The target is a DUF4258 domain-containing protein from Alcaligenaceae.

Target sequence: MSDATMLRIIRQLAQDSCNVFVTSHAKKRMKQRRITLMQVLSCLRRGAIAERAHQDINGDWKCTMLYRWAGDEVSVAAALHRDNDGEWIAVVTVF

Starting nanobody, numbered sequentially along the chain: QGQLVESGGGLVQPGGSLRLSCADAGDDFIGSFLAWYRQAPGKERELVARINDFGAPKYADFVKGRFTISRDNAKSTLYLQMNSLKPEDTAMYYCARRVYDDSFREYWGQGTRVTVSA

Computed backbone of the complex, before any changes:
């Protein structure tokens, strides 16, 4: 999957927050780094790919998204998961 | 391995209500993607509703506002409030928990039966 295609899919899915899942690890990182859910969602909706798309051993496409706004920046490691019930975004970690 | 235990099923008249519960003793509940599925005899299992880790739900089209999925992270419990029940809602109802990690694991309960009949 190309970076452009993955970016388009992430942005489309993230418009509805029900398509986003934040892992326990990512929640811990958000607390440690004082990153809010709204910053994470903004990164998925408006950010750019900072680390190119690649496929993990489970077949899920992963990338790192970056969003810079008003002197702040948030990076989100995201994965796309597809199953019989649809497609959704896993937020694997933040930094 | 986490265990999921559904309860709250039963026999109810058309138009009635039931509240299903799914208790999860595992440590992964808070960071998990939760769902209710159903399977009628002779039919394929189908998604009823899902809810992400921060409480945003998604419903199958046939729900049409009749059911409400919710989660209580303090009690490690998933709920399905079912209102305006119809005979076609008769099925075995299952909860499922998905934990995203390197292995991506699914866990299923054994089910609770819902029968909607006059």
């Amino acid at each position: 999957m190309s970076d452009a295609t993955m970016l388009r899919i992430i942005r489309q899915l993230a418009q509805d927050s029900c398509n986003v899942f934040v892992t326990s690890h990512a929640k811990k990182r958000m607390k440690q780094r004082r990153i809010t859910l709204m910053q994470v969602l903004s990164c998925l909706r408006r950010g750019a790919i900072a680390e190119r798309a690649h496929q993990d051993i489970n077949g899920d496409w992963k990338c790192t998204m970056l969003y810079r706004w008003a002197g702040d920046e948030v990076s989100v490691a995201a994965a796309l998961h597809r199953d019989n019930d649809g497609e959704w975004i896993a937020v694997v970690t933040v930094f | 391995q986490g265990q999921l235990v559904e309860s709250g099923g039963g026999l109810v008249q058309p138009g009635g209500s039931l509240r299903l519960s799914c208790a999860d003793a595992g440590d992964d509940f808070i960071g998990s993607f939760l769902a209710w599925y159903r399977q009628a005899p002779g039919k394929e299992r189908e998604l009823v509703a899902r809810i992400n880790d921060f409480g945003a739900p998604k419903y199958a089209d046939f729900v049409k506002g009749r059911f409400t999925i919710s989660r209580d992270n303090a009690k490690s419990t998933l709920y399905l409030q079912m209102n305006s029940l119809k005979p076609e809602d008769t099925a075995m109802y299952y909860c499922a928990r998905r934990v995203y990690d390197d292995s991506f694991r699914e866990y299923w309960g054994q089910g609770t039966r819902v029968t909607v009949s006059a």

All structures and binding effects described here are computed, not measured.

The first variant changes the nanobody's phenylalanine 33 to leucine, phenylalanine 54 to tyrosine and phenylalanine 104 to tyrosine. Predicted binding is essentially unchanged, so the starting design remains the reference, the design on which new substitutions are made. In CDR1, Leu33 still lies against target Phe21 and Trp88, and in CDR3, Tyr104 keeps target His81 and Trp88. In CDR2, Tyr54 stays with target Val22 and Leu37 but trades Ser17 and Val20 for Lys27.

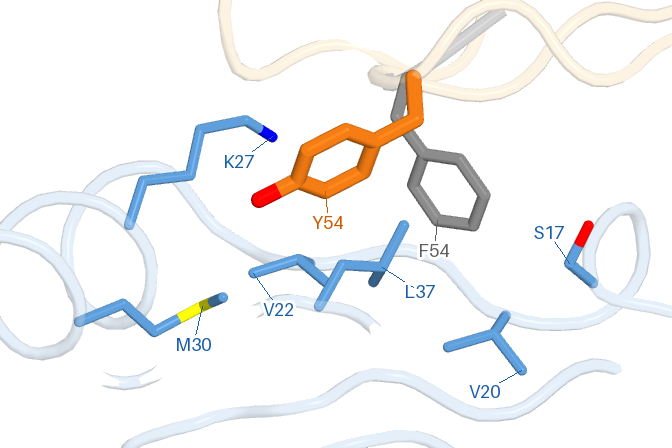
Phenylalanine 54 to tyrosine, with the old side chain gray, the new one orange and target residues, including Val22, Lys27 and Leu37, blue. Each close-up shows one of several predicted models, with close polar atoms joined by dashes; some don't hold up in repeat predictions, and the text doesn't count them.

Combining phenylalanine 33 to tyrosine, arginine 50 to tyrosine and phenylalanine 54 to tyrosine is predicted to weaken binding greatly. No reliable bound structure emerges. Tyr54 is tolerated in the previous variant, so suspicion falls on adding a hydroxyl near target Phe21 and Trp88, or on removing the arginine that hydrogen bonds to target Asn19.

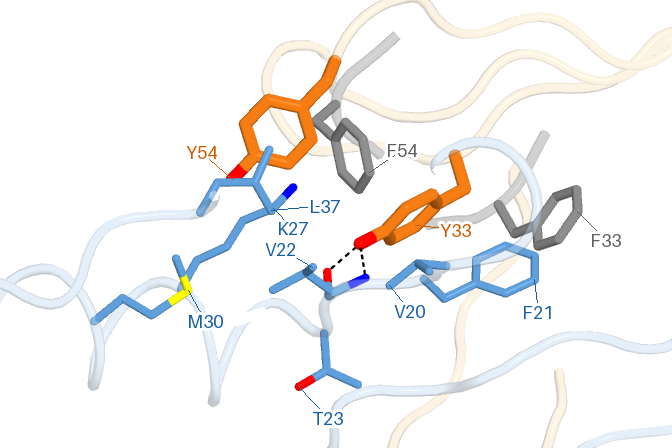
Phenylalanines 33 and 54 to tyrosine, with target Phe21, Val22 and Leu37.

With phenylalanine 33 to methionine, aspartate 53 to methionine and aspartate 101 to tyrosine, binding is predicted to weaken sharply. The variant cannot be placed with confidence, so only the old contacts offer clues. Binder Asp53 forms a salt bridge with target Lys27 and a hydrogen bond to the Val22 backbone, and methionine cannot supply that charge. Binder Asp101 only grazes target Asn58.

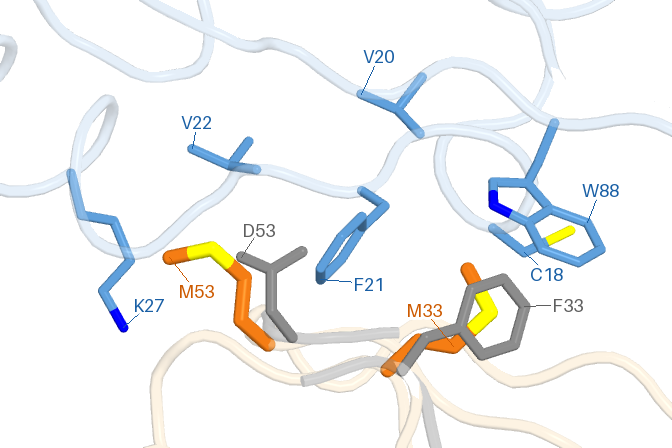
Aspartate 53 and phenylalanine 33 to methionine, with target Phe21, Val22, Lys27 and Trp88.

Glycine 31 to leucine, aspartate 53 to leucine and lysine 58 to valine together are predicted to weaken binding severely, leaving the bound arrangement uncertain. The charge facing target Lys27 is again removed. Leucine might also disturb the loop where the binder's Gly31 backbone bonds to target Ser24, and valine may fall short of target Cys18, which the lysine touches.

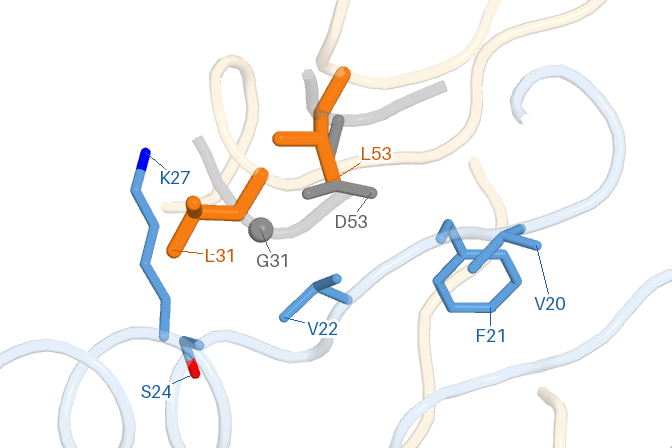
Aspartate 53 and glycine 31 to leucine, with target Val22, Ser24 and Lys27.

The next variant carries asparagine 52 to isoleucine, aspartate 53 to isoleucine and phenylalanine 54 to lysine. It is predicted to weaken binding greatly and gives no dependable complex. In the reference, this CDR2 stretch hydrogen bonds to the target backbone at Ser17, Val20 and Val22. Branched, nonpolar isoleucines plausibly disrupt that fit, while lysine brings a charge toward target Leu37.

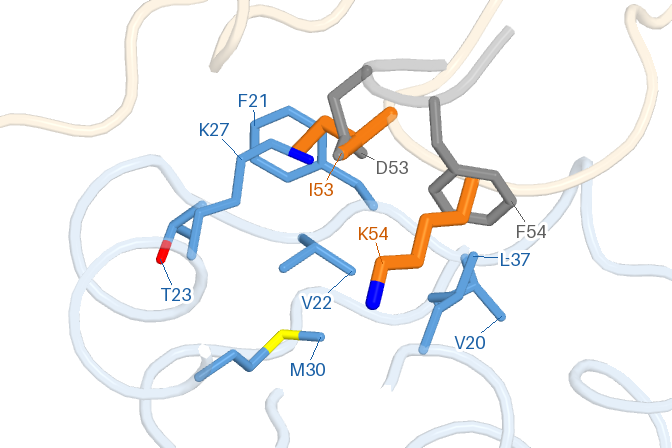
Phenylalanine 54 to lysine and aspartate 53 to isoleucine, overlaid on the reference pose beside target Val20, Val22, Lys27 and Leu37.

Changing phenylalanine 33 to arginine, arginine 50 to threonine and phenylalanine 54 to aspartate is also predicted to weaken binding by a wide margin. There is no trustworthy structure to inspect, but the original rings cover largely nonpolar target surface, at Phe21 and Trp88 and around Val20 and Leu37. Burying charges there is probably costly, and threonine may be too short to reach target Asn19.

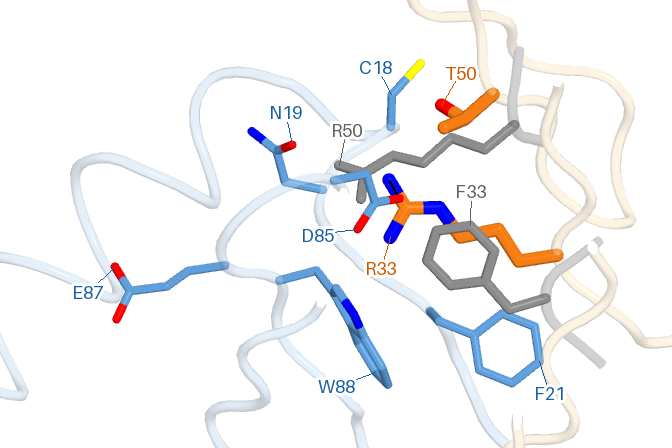
Phenylalanine 33 to arginine and arginine 50 to threonine, with target Asn19, Phe21 and Trp88.

Phenylalanine 33 to leucine, arginine 98 to isoleucine and phenylalanine 104 to tyrosine are together predicted to strengthen binding, and this variant becomes the reference. Binder position 98 gives up salt bridges to target Asp83 and Asp85 for nonpolar contact with Trp88, which binder Tyr100 now also reaches. Positions 33 and 104 keep their partners, while binder Tyr37 loses its packing against target Asp85 and Arg50 its bond to target Asn19. Covering the tryptophan may be worth more than salt bridges that compete with water, although no variant tests Ile98 alone.

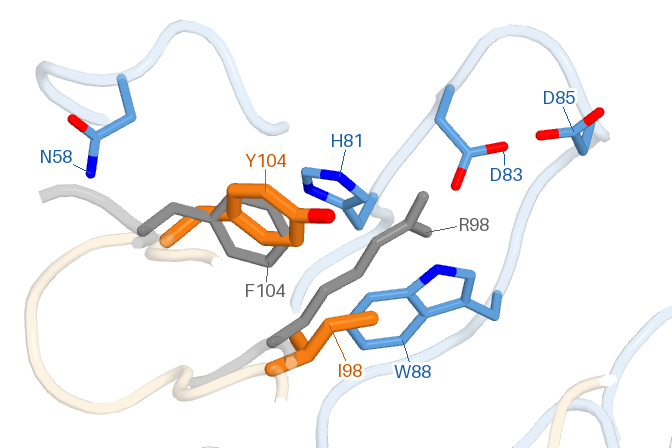
Phenylalanine 104 to tyrosine and arginine 98 to isoleucine, with target His81, Asp83, Asp85 and Trp88.

On this new reference, glycine 31 to tryptophan with alanine 56 to tyrosine is predicted to weaken binding. Trp31 rests on target Ser24 and Lys27, which glycine only brushes, and Tyr56 adds target Ser17 to the existing Cys18 contact. However, binder Asp53 no longer packs against target Val22, nor Phe54 against target Ser17. The added bulk may nudge CDR2 out of its preferred seat.

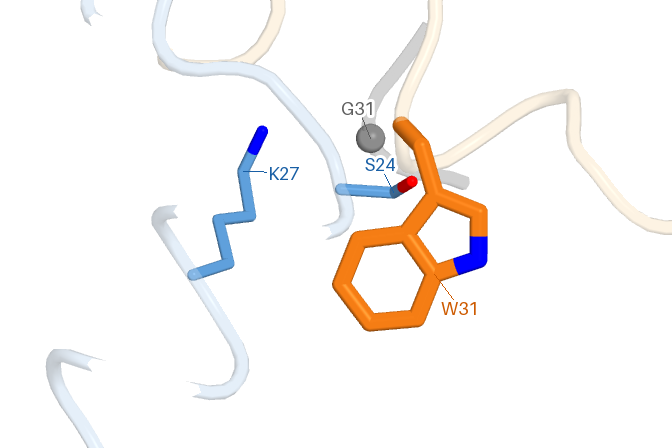
Glycine 31 to tryptophan, with target Ser24 and Lys27.

For aspartate 53 to glutamate, phenylalanine 54 to valine and tyrosine 100 to tryptophan, the prediction is weaker binding. Glu53 preserves the aspartate's contacts, but the small Val54 loses target Ser17, Val20 and Leu37. Trp100 picks up target Thr23 and Val92 while giving up Phe21, His81 and the hydrogen bond to Asp60. The losses at either position could account for the result.

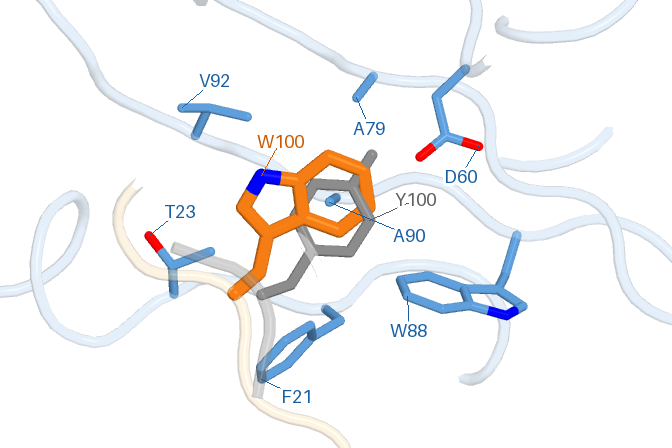
Tyrosine 100 to tryptophan, with target Thr23, Asp60, Ala79, Trp88 and Val92.

Serine 32 to lysine, isoleucine 98 to proline and tyrosine 100 to phenylalanine are predicted to weaken binding drastically, with no convincing placement on the target. Phenylalanine lacks the hydroxyl for bonding to target Asp60, and proline could reshape CDR3 where isoleucine meets target Trp88. Lysine also adds length and charge near target Phe21, which the serine hardly contacts.

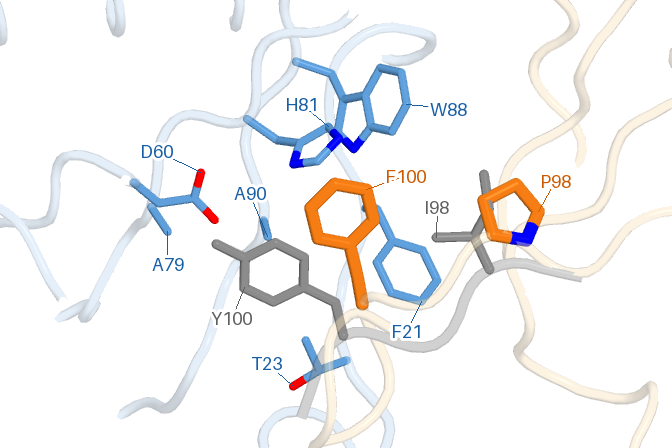
Tyrosine 100 to phenylalanine and isoleucine 98 to proline, with target Phe21, Asp60 and Trp88.

Pairing arginine 50 to leucine with phenylalanine 54 to tyrosine is predicted to weaken binding greatly, and the complex is again unresolved. In the current reference, Arg50 lies against target Trp88, and Phe54 against target Ser17, Val20 and Leu37. Since the first variant tolerates Tyr54, losing the arginine is the likelier cause, though the backgrounds differ. Its flat, charged tip can interact with an aromatic ring in ways leucine cannot.

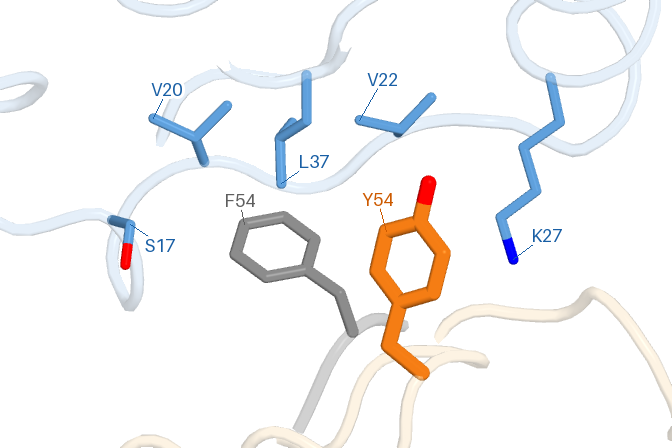
Phenylalanine 54 to tyrosine, with target Ser17, Val20 and Leu37.

Aspartate 53 to asparagine plus tyrosine 104 to phenylalanine is predicted to strengthen binding, and both substitutions enter the reference. Asn53 keeps the backbone bond to target Val22 but loses the Lys27 salt bridge, so that bridge is dispensable here. Phe104 retains target His81 and Trp88 and adds Phe21, Asp60, Ala79, Leu80 and Ala90. Without a hydroxyl, the ring seems to settle further into this mostly nonpolar patch, while binder Tyr100 gives up target Phe21 and its bond to Asp60. Binder Asp28 and Tyr37 gain hydrogen bonds to target Ser24 and the Asp85 backbone, respectively.

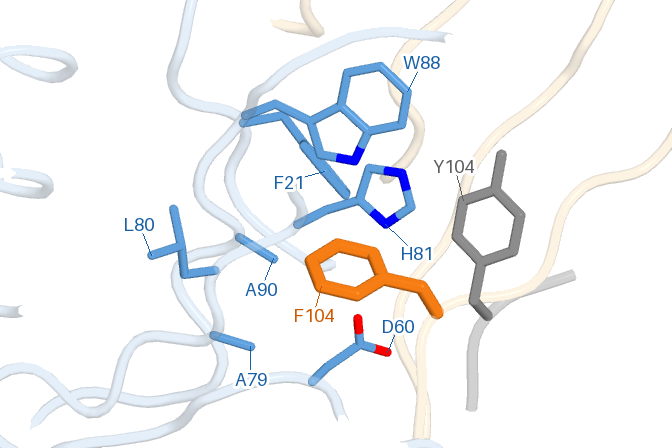
Tyrosine 104 to phenylalanine, with target Phe21, Ala79, His81, Trp88 and Ala90.

With isoleucine 30 to serine, asparagine 53 to aspartate and glutamate 106 to methionine, binding is predicted to strengthen, and all three are carried forward. The Ser30 backbone hydrogen bonds to target Lys27, which isoleucine only skims, and Asp53 restores the salt bridge to that lysine. Met106 makes little contact, but it removes a negative charge close to target Asp83 and Asp85. Better charge matching at both sites is a reasonable explanation, though the contributions cannot be separated.

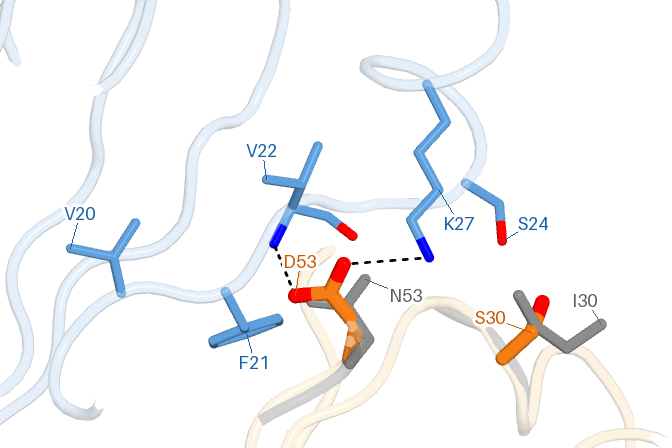
Asparagine 53 to aspartate and isoleucine 30 to serine, with target Val22, Ser24 and Lys27.

Asparagine 52 to tryptophan, phenylalanine 54 to threonine and isoleucine 98 to leucine are predicted to weaken binding sharply. Trp52 spreads over target Cys18 through Phe21 and reaches Trp88, with the backbone bond to Ser17 moving to Cys18. Meanwhile, Thr54 loses target Ser17 and Leu37, and Leu98 loses target Phe21. The CDR1 bonds to target Ser24 and Lys27 disappear, as does binder Arg45's salt bridge to target Asp85. The local gain appears to come at the expense of the wider fit.

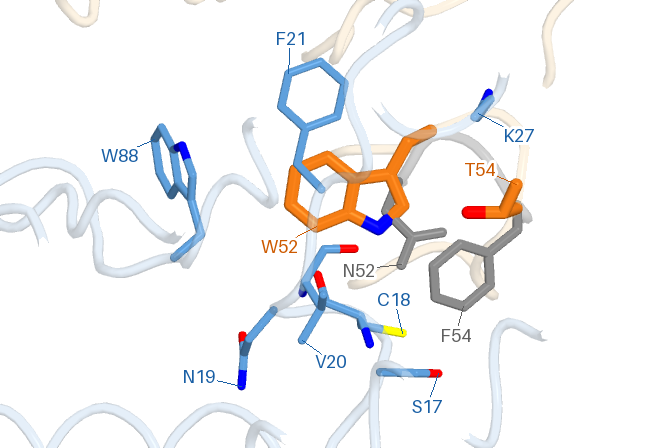
Asparagine 52 to tryptophan and phenylalanine 54 to threonine, with target Ser17 through Phe21 and Trp88.

Changing serine 32 to phenylalanine and lysine 58 to histidine is predicted to weaken binding. Their own contacts do not explain this, since position 32 still only brushes target Phe21 and position 58 still meets target Cys18. Binder Asp28 and Ser30 do lose their bonds to target Ser24 and Lys27, which suggests a shift in CDR1.

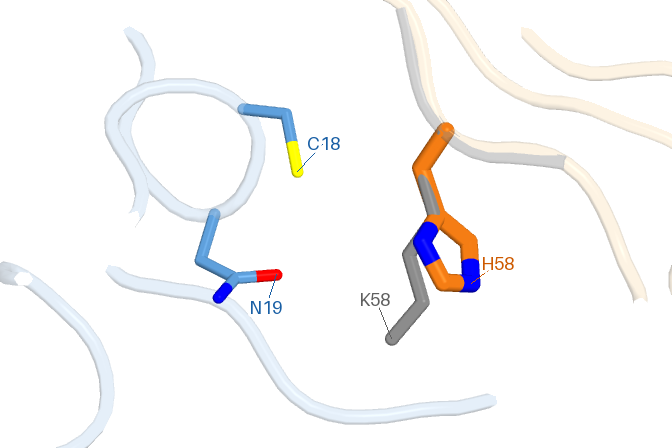
Lysine 58 to histidine, with target Cys18 and Asn19.

A variant with aspartate 53 to valine, serine 103 to tyrosine and phenylalanine 104 to glutamine is predicted to weaken binding severely. It has no credible bound structure. Valine removes the charge paired with target Lys27, tyrosine replaces a small residue bonded to target Asn58, and glutamine offers a polar amide to the patch around target Phe21, Ala79 and Trp88. Any of these could contribute.

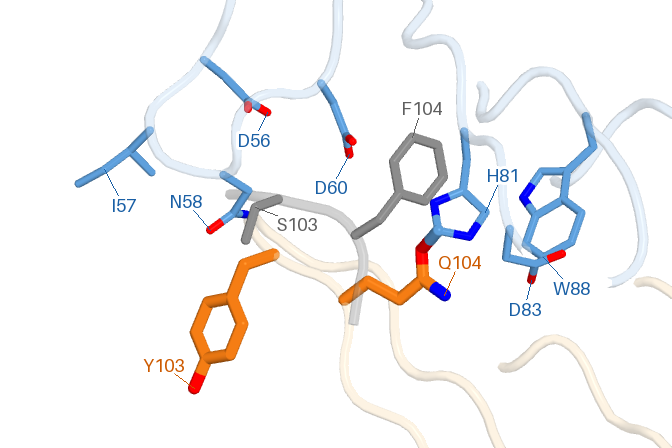
Phenylalanine 104 to glutamine and serine 103 to tyrosine, with target Asn58, Asp60, His81 and Trp88.

Phenylalanine 54 to lysine with methionine 106 to histidine is predicted to weaken binding greatly, leaving no reliable placement. Met106 is peripheral, whereas Phe54 sits against target Ser17 and Leu37. A lysine there would lose the ring's packing and might repel nearby target Lys27, though a cost from the histidine cannot be excluded.

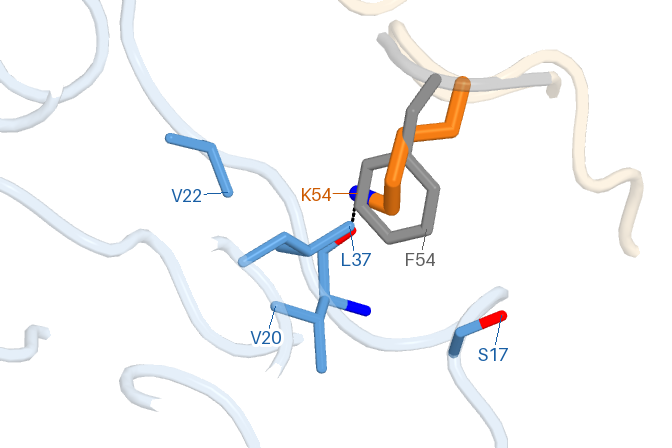
Phenylalanine 54 to lysine, with target Ser17, Val20, Val22 and Leu37.

The best design overall is the variant that introduces Ser30 and Met106. It differs from the start by isoleucine 30 to serine, phenylalanine 33 to leucine, arginine 98 to isoleucine and glutamate 106 to methionine, with positions 53 and 104 back at their starting residues. It is predicted to bind far more strongly than the start, and its interface is modelled with confidence.

Final sequence: QGQLVESGGGLVQPGGSLRLSCADAGDDFSGSLLAWYRQAPGKERELVARINDFGAPKYADFVKGRFTISRDNAKSTLYLQMNSLKPEDTAMYYCARIVYDDSFRMYWGQGTRVTVSA

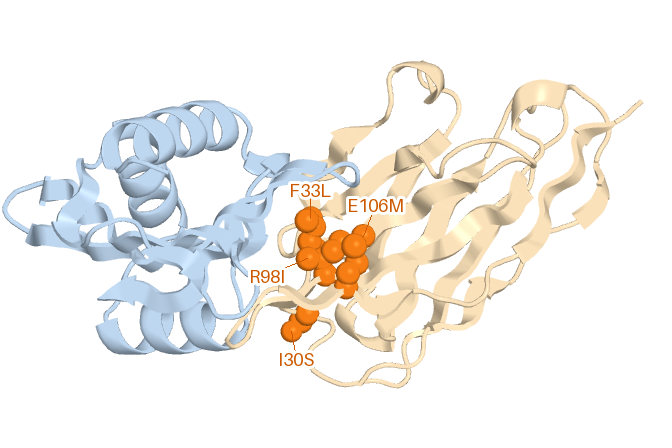
The whole final complex, with the target pale blue, the binder pale orange and the side chains that differ from the start as orange spheres.

Against this target, the predictions favor nonpolar cover for Phe21 and Trp88, supplied by binder Leu33, Ile98 and Phe104. Beside them, binder Tyr100 covers target Ala79, Ala90 and Val92 and hydrogen bonds to Asp56. In CDR2 they favor arginine at 50, compact polar residues at 52 and 53 that bond to the target backbone, and an aromatic ring at 54 against target Leu37. Aspartate at 53 also pairs with target Lys27, although asparagine is accommodated. At the edges, the favored design keeps CDR1 bonded to target Ser24 and Lys27 and has an uncharged residue at 106, near target Asp83 and Asp85.

The predictions disfavor variants with charged or small residues at binder position 54, nonpolar ones at 53, a replacement for Arg50, proline at 98, glutamine at 104, or added bulk at 31, 32, 52 or 56. Every variant combines substitutions, so these preferences are inferred from patterns across the series.